# Designing a nanobody against PyrI

A phenylalanine on a β-strand of PyrI, the regulatory subunit of bacterial aspartate carbamoyltransferase, offers its ring to an approaching binder. Around it lie isoleucines, lysines and a loop of mixed polar and nonpolar residues. This site is the target for the nanobody below. All structures and binding outcomes here are computed, and none has been measured.

Target sequence: MINVSKLKKGIIIDHIEAGHGFEIYKELHLNDIDDVVVLLKNIPSKKMKQKDLIKIETDMQIDMTVLGLIDPNVTINFVKNGELCKKISLTLPTVVNGIMTCKNPRCITQYEDVKEIKFYLVNEEKKQYRCEYCDAYTTFIEET

Starting nanobody: EVQLVESGGGLVQAGGSLRLSCVASGIGANLNNMAWYRQPPGNERDWVATIAFSYIDYADSVKGRFTVSRDNAKNTLYLQMNSLEPEDTATYYCWDFQRDIWGQGTLVTVSS

Co-folded model of the target and the binder:
Amino acid sequence: MINVSKLKKGIIIDHIEAGHGFEIYKELHLNDIDDVVVLLKNIPSKKMKQKDLIKIETDMQIDMTVLGLIDPNVTINFVKNGELCKKISLTLPTVVNGIMTCKNPRCITQYEDVKEIKFYLVNEEKKQYRCEYCDAYTTFIEET
Amino acid sequence: EVQLVESGGGLVQAGGSLRLSCVASGIGANLNNMAWYRQPPGNERDWVATIAFSYIDYADSVKGRFTVSRDNAKNTLYLQMNSLEPEDTATYYCWDFQRDIWGQGTLVTVSS
């Protein structure tokens, strides 16, 4: 059994579907921070049989937008003074502001300096969003 | 250290609108991970809306009527409430959920 030090302060991203932890690590840009980060892959889970888990020892606030888009079933645990103080579960966000771009080549956002674009959820199963400017549909995670 | 103060509550007729404010102050204050909750008289606190960086979500009961937003230059979180119903009567709280800090609340009363 691998033993990892107890987190004194920071964030634990739990119940990550096994195999998805590295994608979350990349999308949260955890390689760019100086704090201690631990990624555990394929550990035992009562809820899921196996899971991934990320521990982040930081005082910084982490942008959790991408977590709701990548894996809306994860649990976010906040730790202070070595104690778990709060748990939250994410759901698929109803509105996303600022991290998605419109893919419609005729959208006004292709031709004007629009700083933030709101996208509204229109289909939960497909994770499909609608651009506020042209109503074109897009998803955050593309299939090739 | 960080303090949250809600304001903008009051008495409003059904169908009316009201905008609540939550001002964050103190060393390290920011609005990166915020939520609105409400507590109807005699009931538990119910989730209303979350705004966390680019993540925005609403409870089903308020979708299309309520809009959460923030102005980081003023360290102020807003809840725009439109088409108010008597069932929206509650004390409204803002919450910094990463720091686990609550405001003191502002009362909203919607009369028929």

Residues are numbered sequentially along each chain, without an antibody numbering scheme. Each step changes the nanobody and is compared with the baseline, the best design up to that point.

## Step 1: aspartate 100 to arginine

Asp100, in CDR3, forms a salt bridge with target Lys86. With arginine in its place, the nanobody is predicted to bind worse, and the change is dropped. The variant has no reliable pose, but putting a positive charge beside a lysine plausibly turns attraction into repulsion.

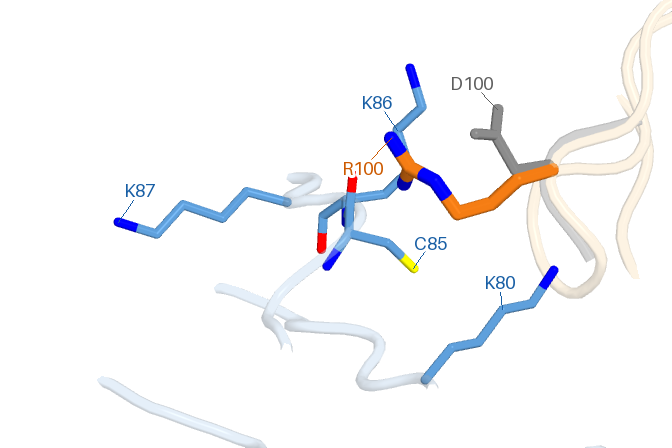
Aspartate 100 to arginine, overlaid on the earlier pose near target Lys80, Cys85, Lys86 and Lys87, with the old side chain gray, the new one orange and target residues blue. Only one of the repeated predictions is pictured each time, with dashes for its possible hydrogen bonds; the text counts only contacts that most of the models share.

## Step 2: serine 54 to isoleucine

Ser54, in CDR2, touches target Thr65 and Ile99 and hydrogen-bonds to Thr65 and Asn97. Predicted affinity increases greatly, and Ile54 enters the baseline.

The isoleucine rests against target Thr65 and Pro93. Other contacts shift too: binder Asn33 meets target Phe78 and binder Thr50 bonds to target Lys86, while binder Tyr55 loses some hydrogen bonds. The benefit may come from this wider resettling more than from the new side chain's own contacts.

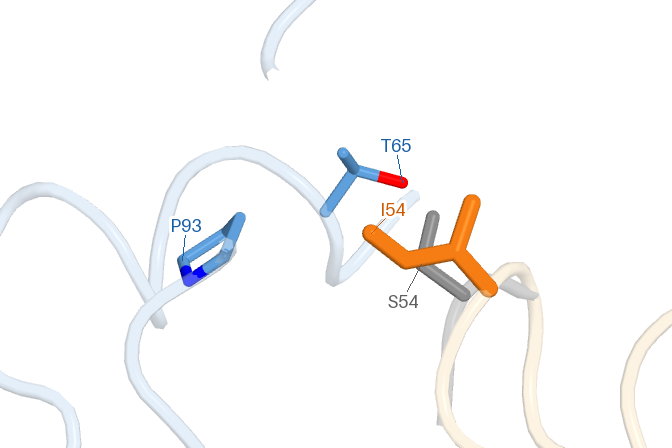
Serine 54 to isoleucine beside target Thr65 and Pro93, with the old binder overlaid on the new pose.

## Step 3: alanine 52 to proline

Ala52, in CDR2, lies against target Ile88. Proline is predicted to be very harmful and is not kept. It still touches Ile88, but binder Asn30 loses its hydrogen bond to target Gln61. The contacts explain little of so large an effect; proline's rigid backbone may strain the loop.

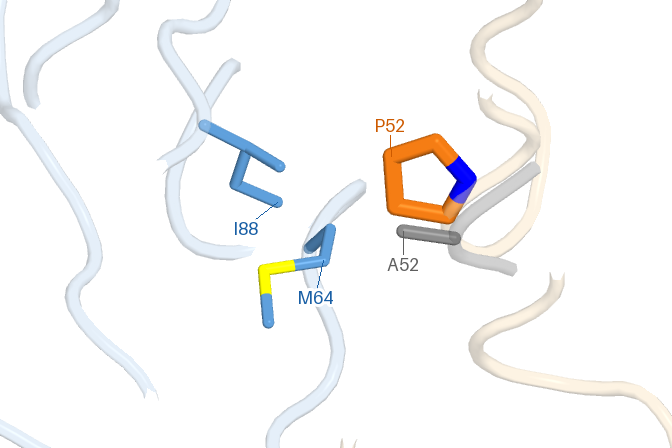
Alanine 52 to proline near target Met64 and Ile88.

## Step 4: threonine 50 to serine

Thr50, in CDR2, both touches and hydrogen-bonds to target Lys86. Predicted affinity is essentially unchanged, so the baseline stands. Serine keeps the hydrogen bond without the packing, suggesting that threonine's methyl group adds little.

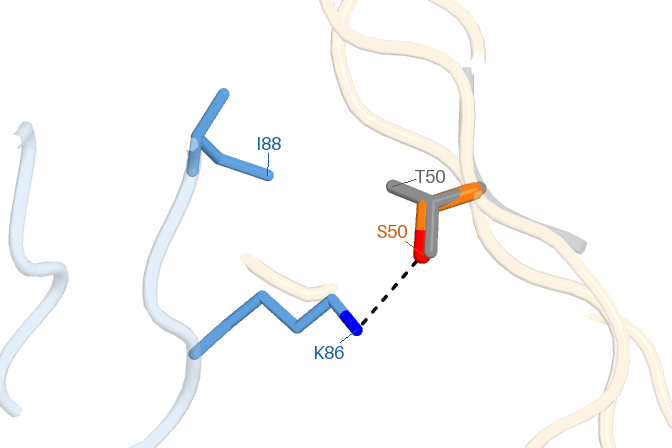
Threonine 50 to serine near target Lys86 and Ile88.

## Step 5: asparagine 30 to isoleucine, tryptophan 95 to leucine

Asn30, in CDR1, hydrogen-bonds to target Gln61, and Trp95, in CDR3, leans on target Cys85. The double variant is predicted to bind much worse and is discarded. Ile30 only grazes Gln61, and Leu95 makes no lasting contact with the target. Losing the polar amide, the broad ring or both could be responsible.

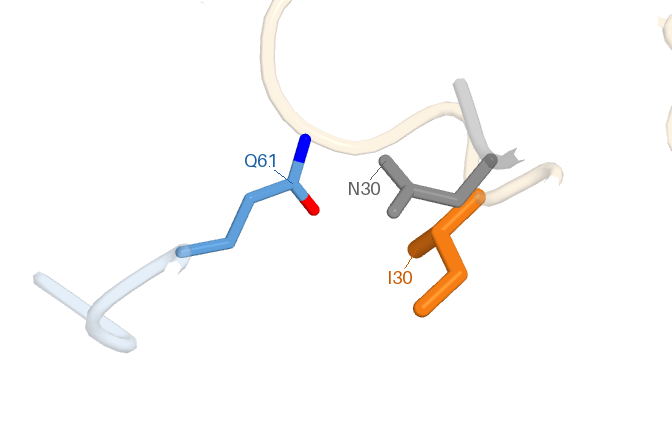
Asparagine 30 to isoleucine beside target Gln61.

## Step 6: aspartate 100 to glutamine

In this baseline, Asp100 sits against target Lys80. Predicted affinity decreases sharply with glutamine, so aspartate stays. No dependable pose emerges. Since a neutral replacement fares badly as well as a positive one, the negative charge itself probably matters near the target's lysines.

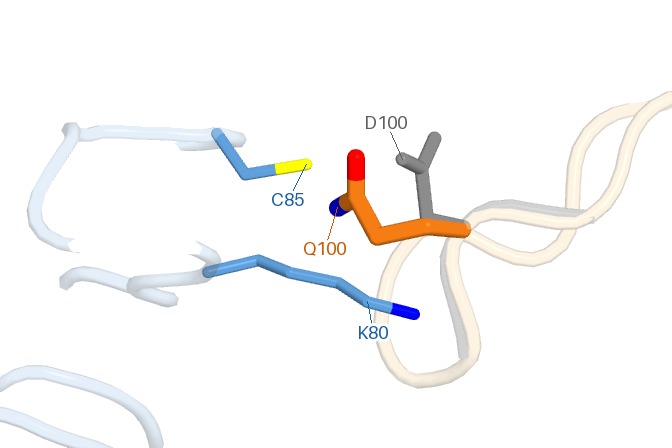
Aspartate 100 to glutamine, overlaid on the earlier pose near target Lys80 and Cys85.

## Step 7: alanine 52 to phenylalanine, tyrosine 55 to tryptophan

Ala52 touches only target Ile88. Tyr55, also in CDR2, lies on target Thr65, Gly68 and Leu90 and bonds to the backbone of Thr65 and Gly68. Together the changes are predicted to be helpful, and both are carried forward.

Phe52 reaches target Met64, Ile76, Phe78, Ile88 and Leu90, a hydrophobic patch that alanine is too small to cover. Trp55 keeps the tyrosine's packing partners, adds Met64 and moves its hydrogen bonding to target Thr91. Covering the patch is an appealing explanation, but this step cannot separate the two changes.

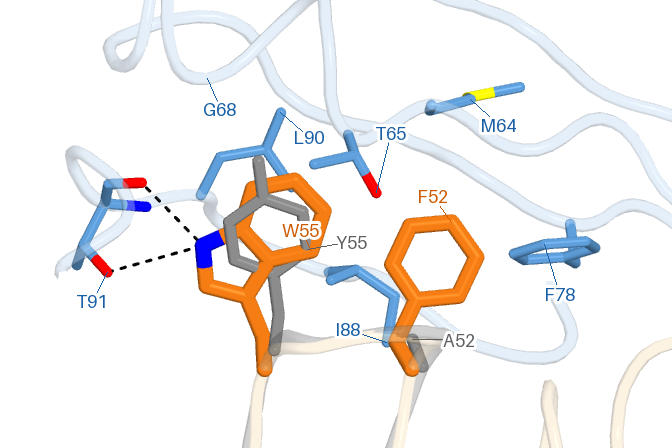
Alanine 52 to phenylalanine and tyrosine 55 to tryptophan among target Met64, Thr65, Gly68, Phe78, Ile88, Leu90 and Thr91.

## Step 8: phenylalanine 53 to lysine

Phe53, in CDR2, covers target Ile62 and Asp63. The lysine variant is predicted to bind far worse and is set aside. It cannot be placed on the target with confidence. Although lysine could in principle pair with Asp63, a flat ring seems to suit this loop better than a flexible, charged chain.

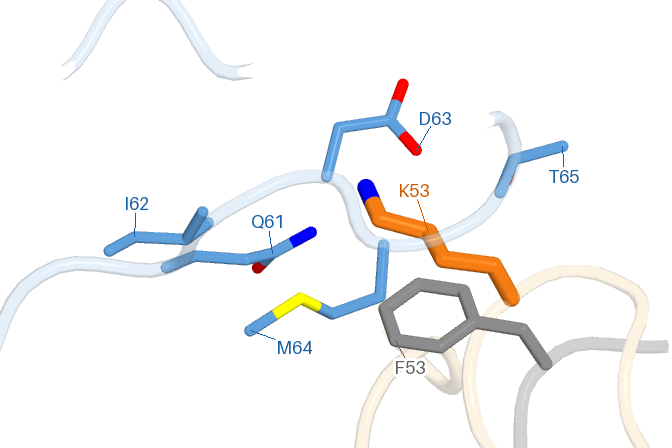
Phenylalanine 53 to lysine along the target loop from Gln61 to Thr65.

## Step 9: arginine 99 to lysine

Arg99, in CDR3, only brushes target Gln61 and Lys80. The change is predicted to be harmless but brings no gain, so arginine remains. Lys99 has no persistent target contact, and this position probably contributes little directly.

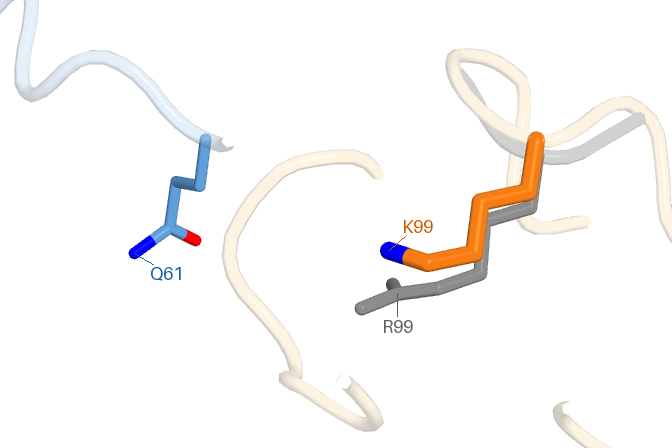
Arginine 99 to lysine near target Gln61.

## Step 10: phenylalanine 52 to threonine

Phe52 spans the hydrophobic patch around target Phe78 and Ile88. With threonine, predicted affinity decreases steeply, and the baseline holds. The variant's pose is uncertain, but a small polar residue would likely leave the patch uncovered. As only position 52 changes, this supports a real contribution from the phenylalanine.

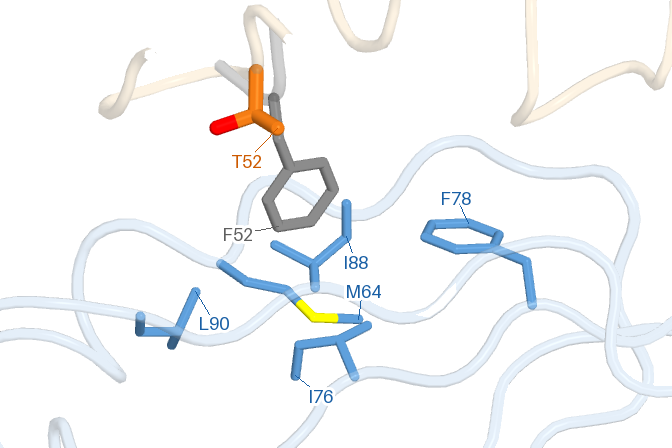
Phenylalanine 52 to threonine, overlaid on the earlier pose among target Met64, Ile76, Phe78, Ile88 and Leu90.

## Step 11: isoleucine 54 to aspartate

Ile54 rests on target Thr65 and Pro93. The aspartate variant is predicted to bind about equally well, and isoleucine is retained. Asp54 hardly reaches Thr65, so hydrophobic packing here appears dispensable. The gain in step 2 may owe more to leaving behind the arrangement that serine favors.

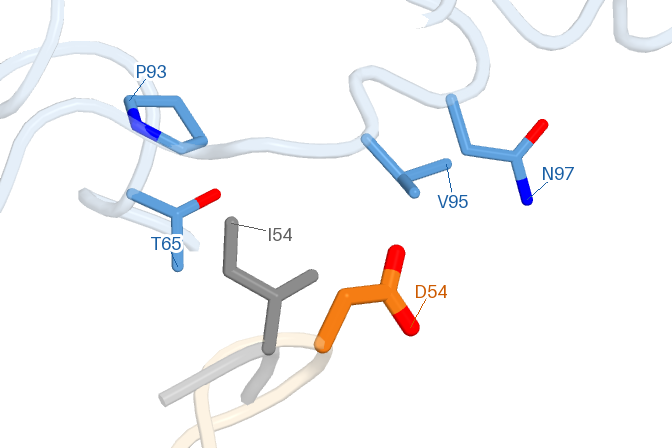
Isoleucine 54 to aspartate near target Thr65, Pro93, Val95 and Asn97.

## Step 12: threonine 50 to serine, glutamine 98 to tyrosine

Thr50 engages target Lys86. Gln98, in CDR3, bonds to the backbone of target Asp59 and Met60 and lies against Gln61 and Phe78. The pair is predicted to be harmful, and neither change is adopted.

Ser50 keeps the bond to Lys86. Tyr98 bonds to the backbone of Asp59 and Gln61 and touches Met60, Gln61 and Phe78, while binder Trp95 leaves target Cys85. Serine alone made little difference on an earlier baseline, so the bulky tyrosine is the likelier cause.

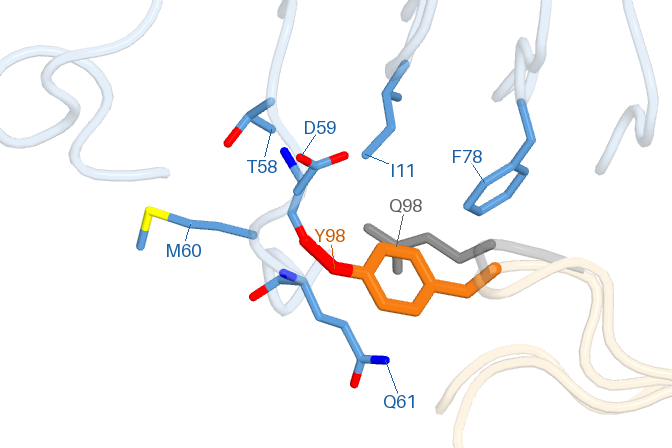
Glutamine 98 to tyrosine near target Ile11, Thr58, Asp59, Met60, Gln61 and Phe78.

## Step 13: phenylalanine 97 to tyrosine

Phe97, in CDR3, nestles against target Phe78, Lys86 and Ile88. Predicted affinity holds roughly steady, and the baseline keeps phenylalanine. Tyrosine meets the same residues, so the ring probably does the work and the hydroxyl is merely tolerated.

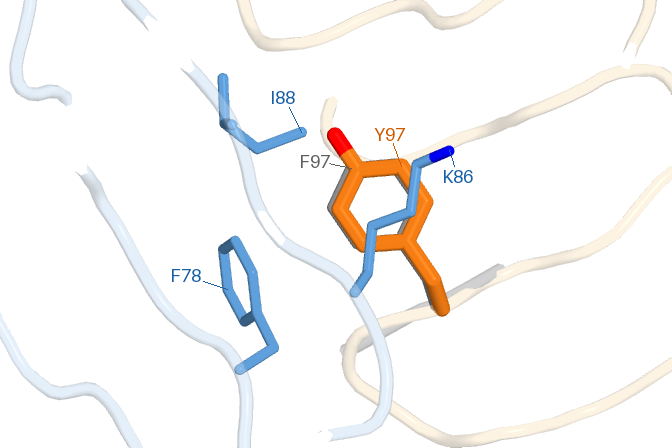
Phenylalanine 97 to tyrosine beside target Phe78, Lys86 and Ile88.

## Step 14: phenylalanine 52 to tyrosine, glutamine 98 to lysine

Phe52 covers the hydrophobic patch, and Gln98 bonds to the backbone of target Asp59 and Met60. This combination is predicted to bind much worse and goes no further.

Tyr52 touches the same residues as phenylalanine but brings a hydroxyl into nonpolar surroundings. Lys98 keeps the bond to Asp59 but loses the one to Met60, along with the contact with target Gln61. Either change could account for the decline.

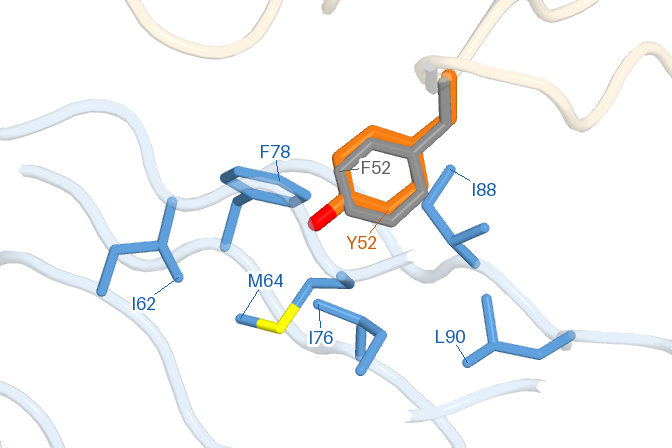
Phenylalanine 52 to tyrosine among target Ile62, Met64, Ile76, Phe78, Ile88 and Leu90.

## Step 15: phenylalanine 52 to proline, phenylalanine 97 to tryptophan

Both binder rings press on target Phe78 and Ile88. Replacing them is predicted to be severely harmful, so both stay. The model finds no convincing pose. Proline removes the ring at position 52 and already fared poorly in step 3, so this result says little about Trp97 alone.

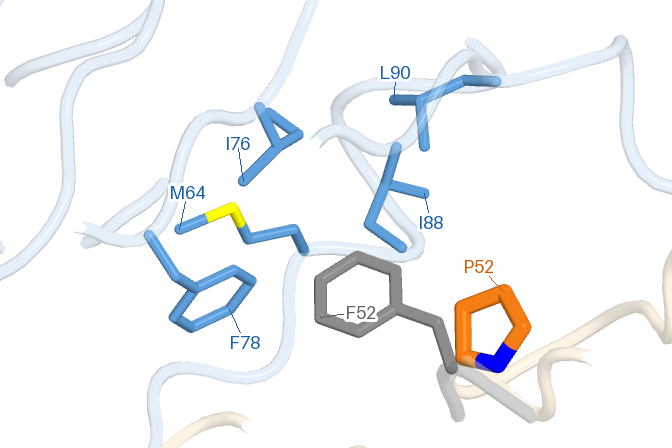
Phenylalanine 52 to proline, overlaid on the earlier pose among target Met64, Ile76, Phe78, Ile88 and Leu90.

## Step 16: tryptophan 55 to tyrosine, aspartate 57 to serine

Trp55 lies on target Met64, Thr65, Gly68 and Leu90 and bonds to Thr91. Asp57, also in CDR2, has no stable target contact in this baseline. Predicted affinity increases, and both changes join the baseline.

Tyr55 regains its bonds to the backbone of Thr65 and Gly68, and touches those residues, Leu90 and Pro93. Ser57 makes no regular contact. Tyrosine may fit better at the start of this target helix, though an indirect effect of removing the charge at position 57 cannot be excluded.

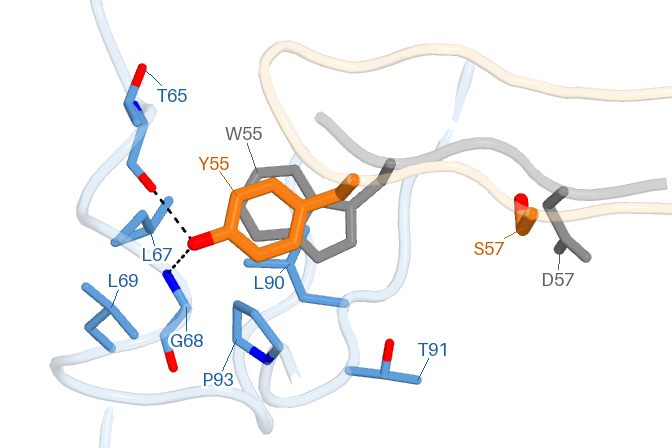
Tryptophan 55 to tyrosine and aspartate 57 to serine near target Thr65, Leu67, Gly68, Leu69, Leu90, Thr91 and Pro93.

## Step 17: phenylalanine 97 to leucine

Phe97 still sits against target Phe78, Lys86 and Ile88. With leucine, the nanobody is predicted to bind worse, and the change is rejected. Leu97 reaches the same partners, but binder Thr50 loses its hydrogen bond to Lys86. Given that tyrosine is tolerated, an aromatic face probably fits here better than a smaller, branched chain.

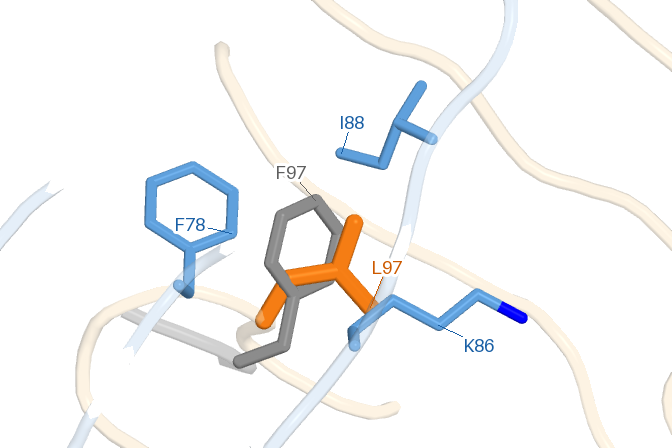
Phenylalanine 97 to leucine beside target Phe78, Lys86 and Ile88.

## The resulting design

The best design is the baseline from step 16. It differs from the start by Phe52, Ile54 and Ser57, has a confidently modelled interface and is predicted to bind far better.

Final nanobody: EVQLVESGGGLVQAGGSLRLSCVASGIGANLNNMAWYRQPPGNERDWVATIFFIYISYADSVKGRFTVSRDNAKNTLYLQMNSLEPEDTATYYCWDFQRDIWGQGTLVTVSS

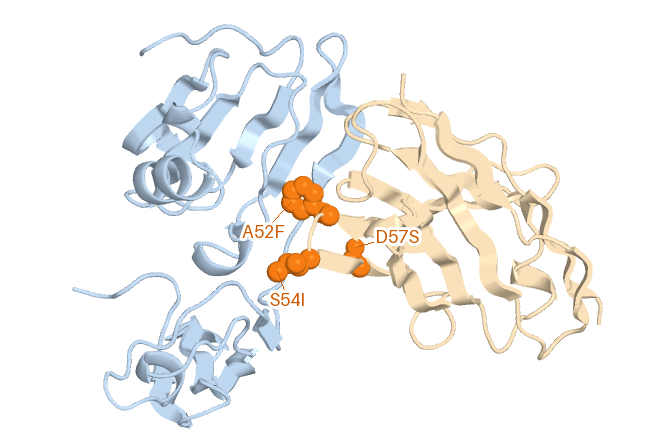
The final complex, with the target pale blue, the binder pale orange and the side chains that differ from the start as orange spheres.

## What PyrI wants from a binder

The predictions favor an aromatic core: binder Phe52 on the hydrophobic patch around target Phe78 and Ile88, phenylalanine or tyrosine at position 97 beside it, and Phe53 along the target loop around Asp63. Binder Tyr55 adds packing and hydrogen bonds at target Thr65 and Gly68.

Around this core, they favor aspartate at binder position 100 near the target's lysines, and are content with threonine or serine at 50, bonding to target Lys86. Binder Asn30, Trp95 and Gln98 look worth keeping, though each is replaced only alongside another change. Position 54 accepts isoleucine or aspartate, and 99 accepts arginine or lysine.

The choices to avoid, according to the predictions, are proline or threonine at binder position 52, lysine at 53, a return to serine at 54, leucine at 97 and loss of the negative charge at 100.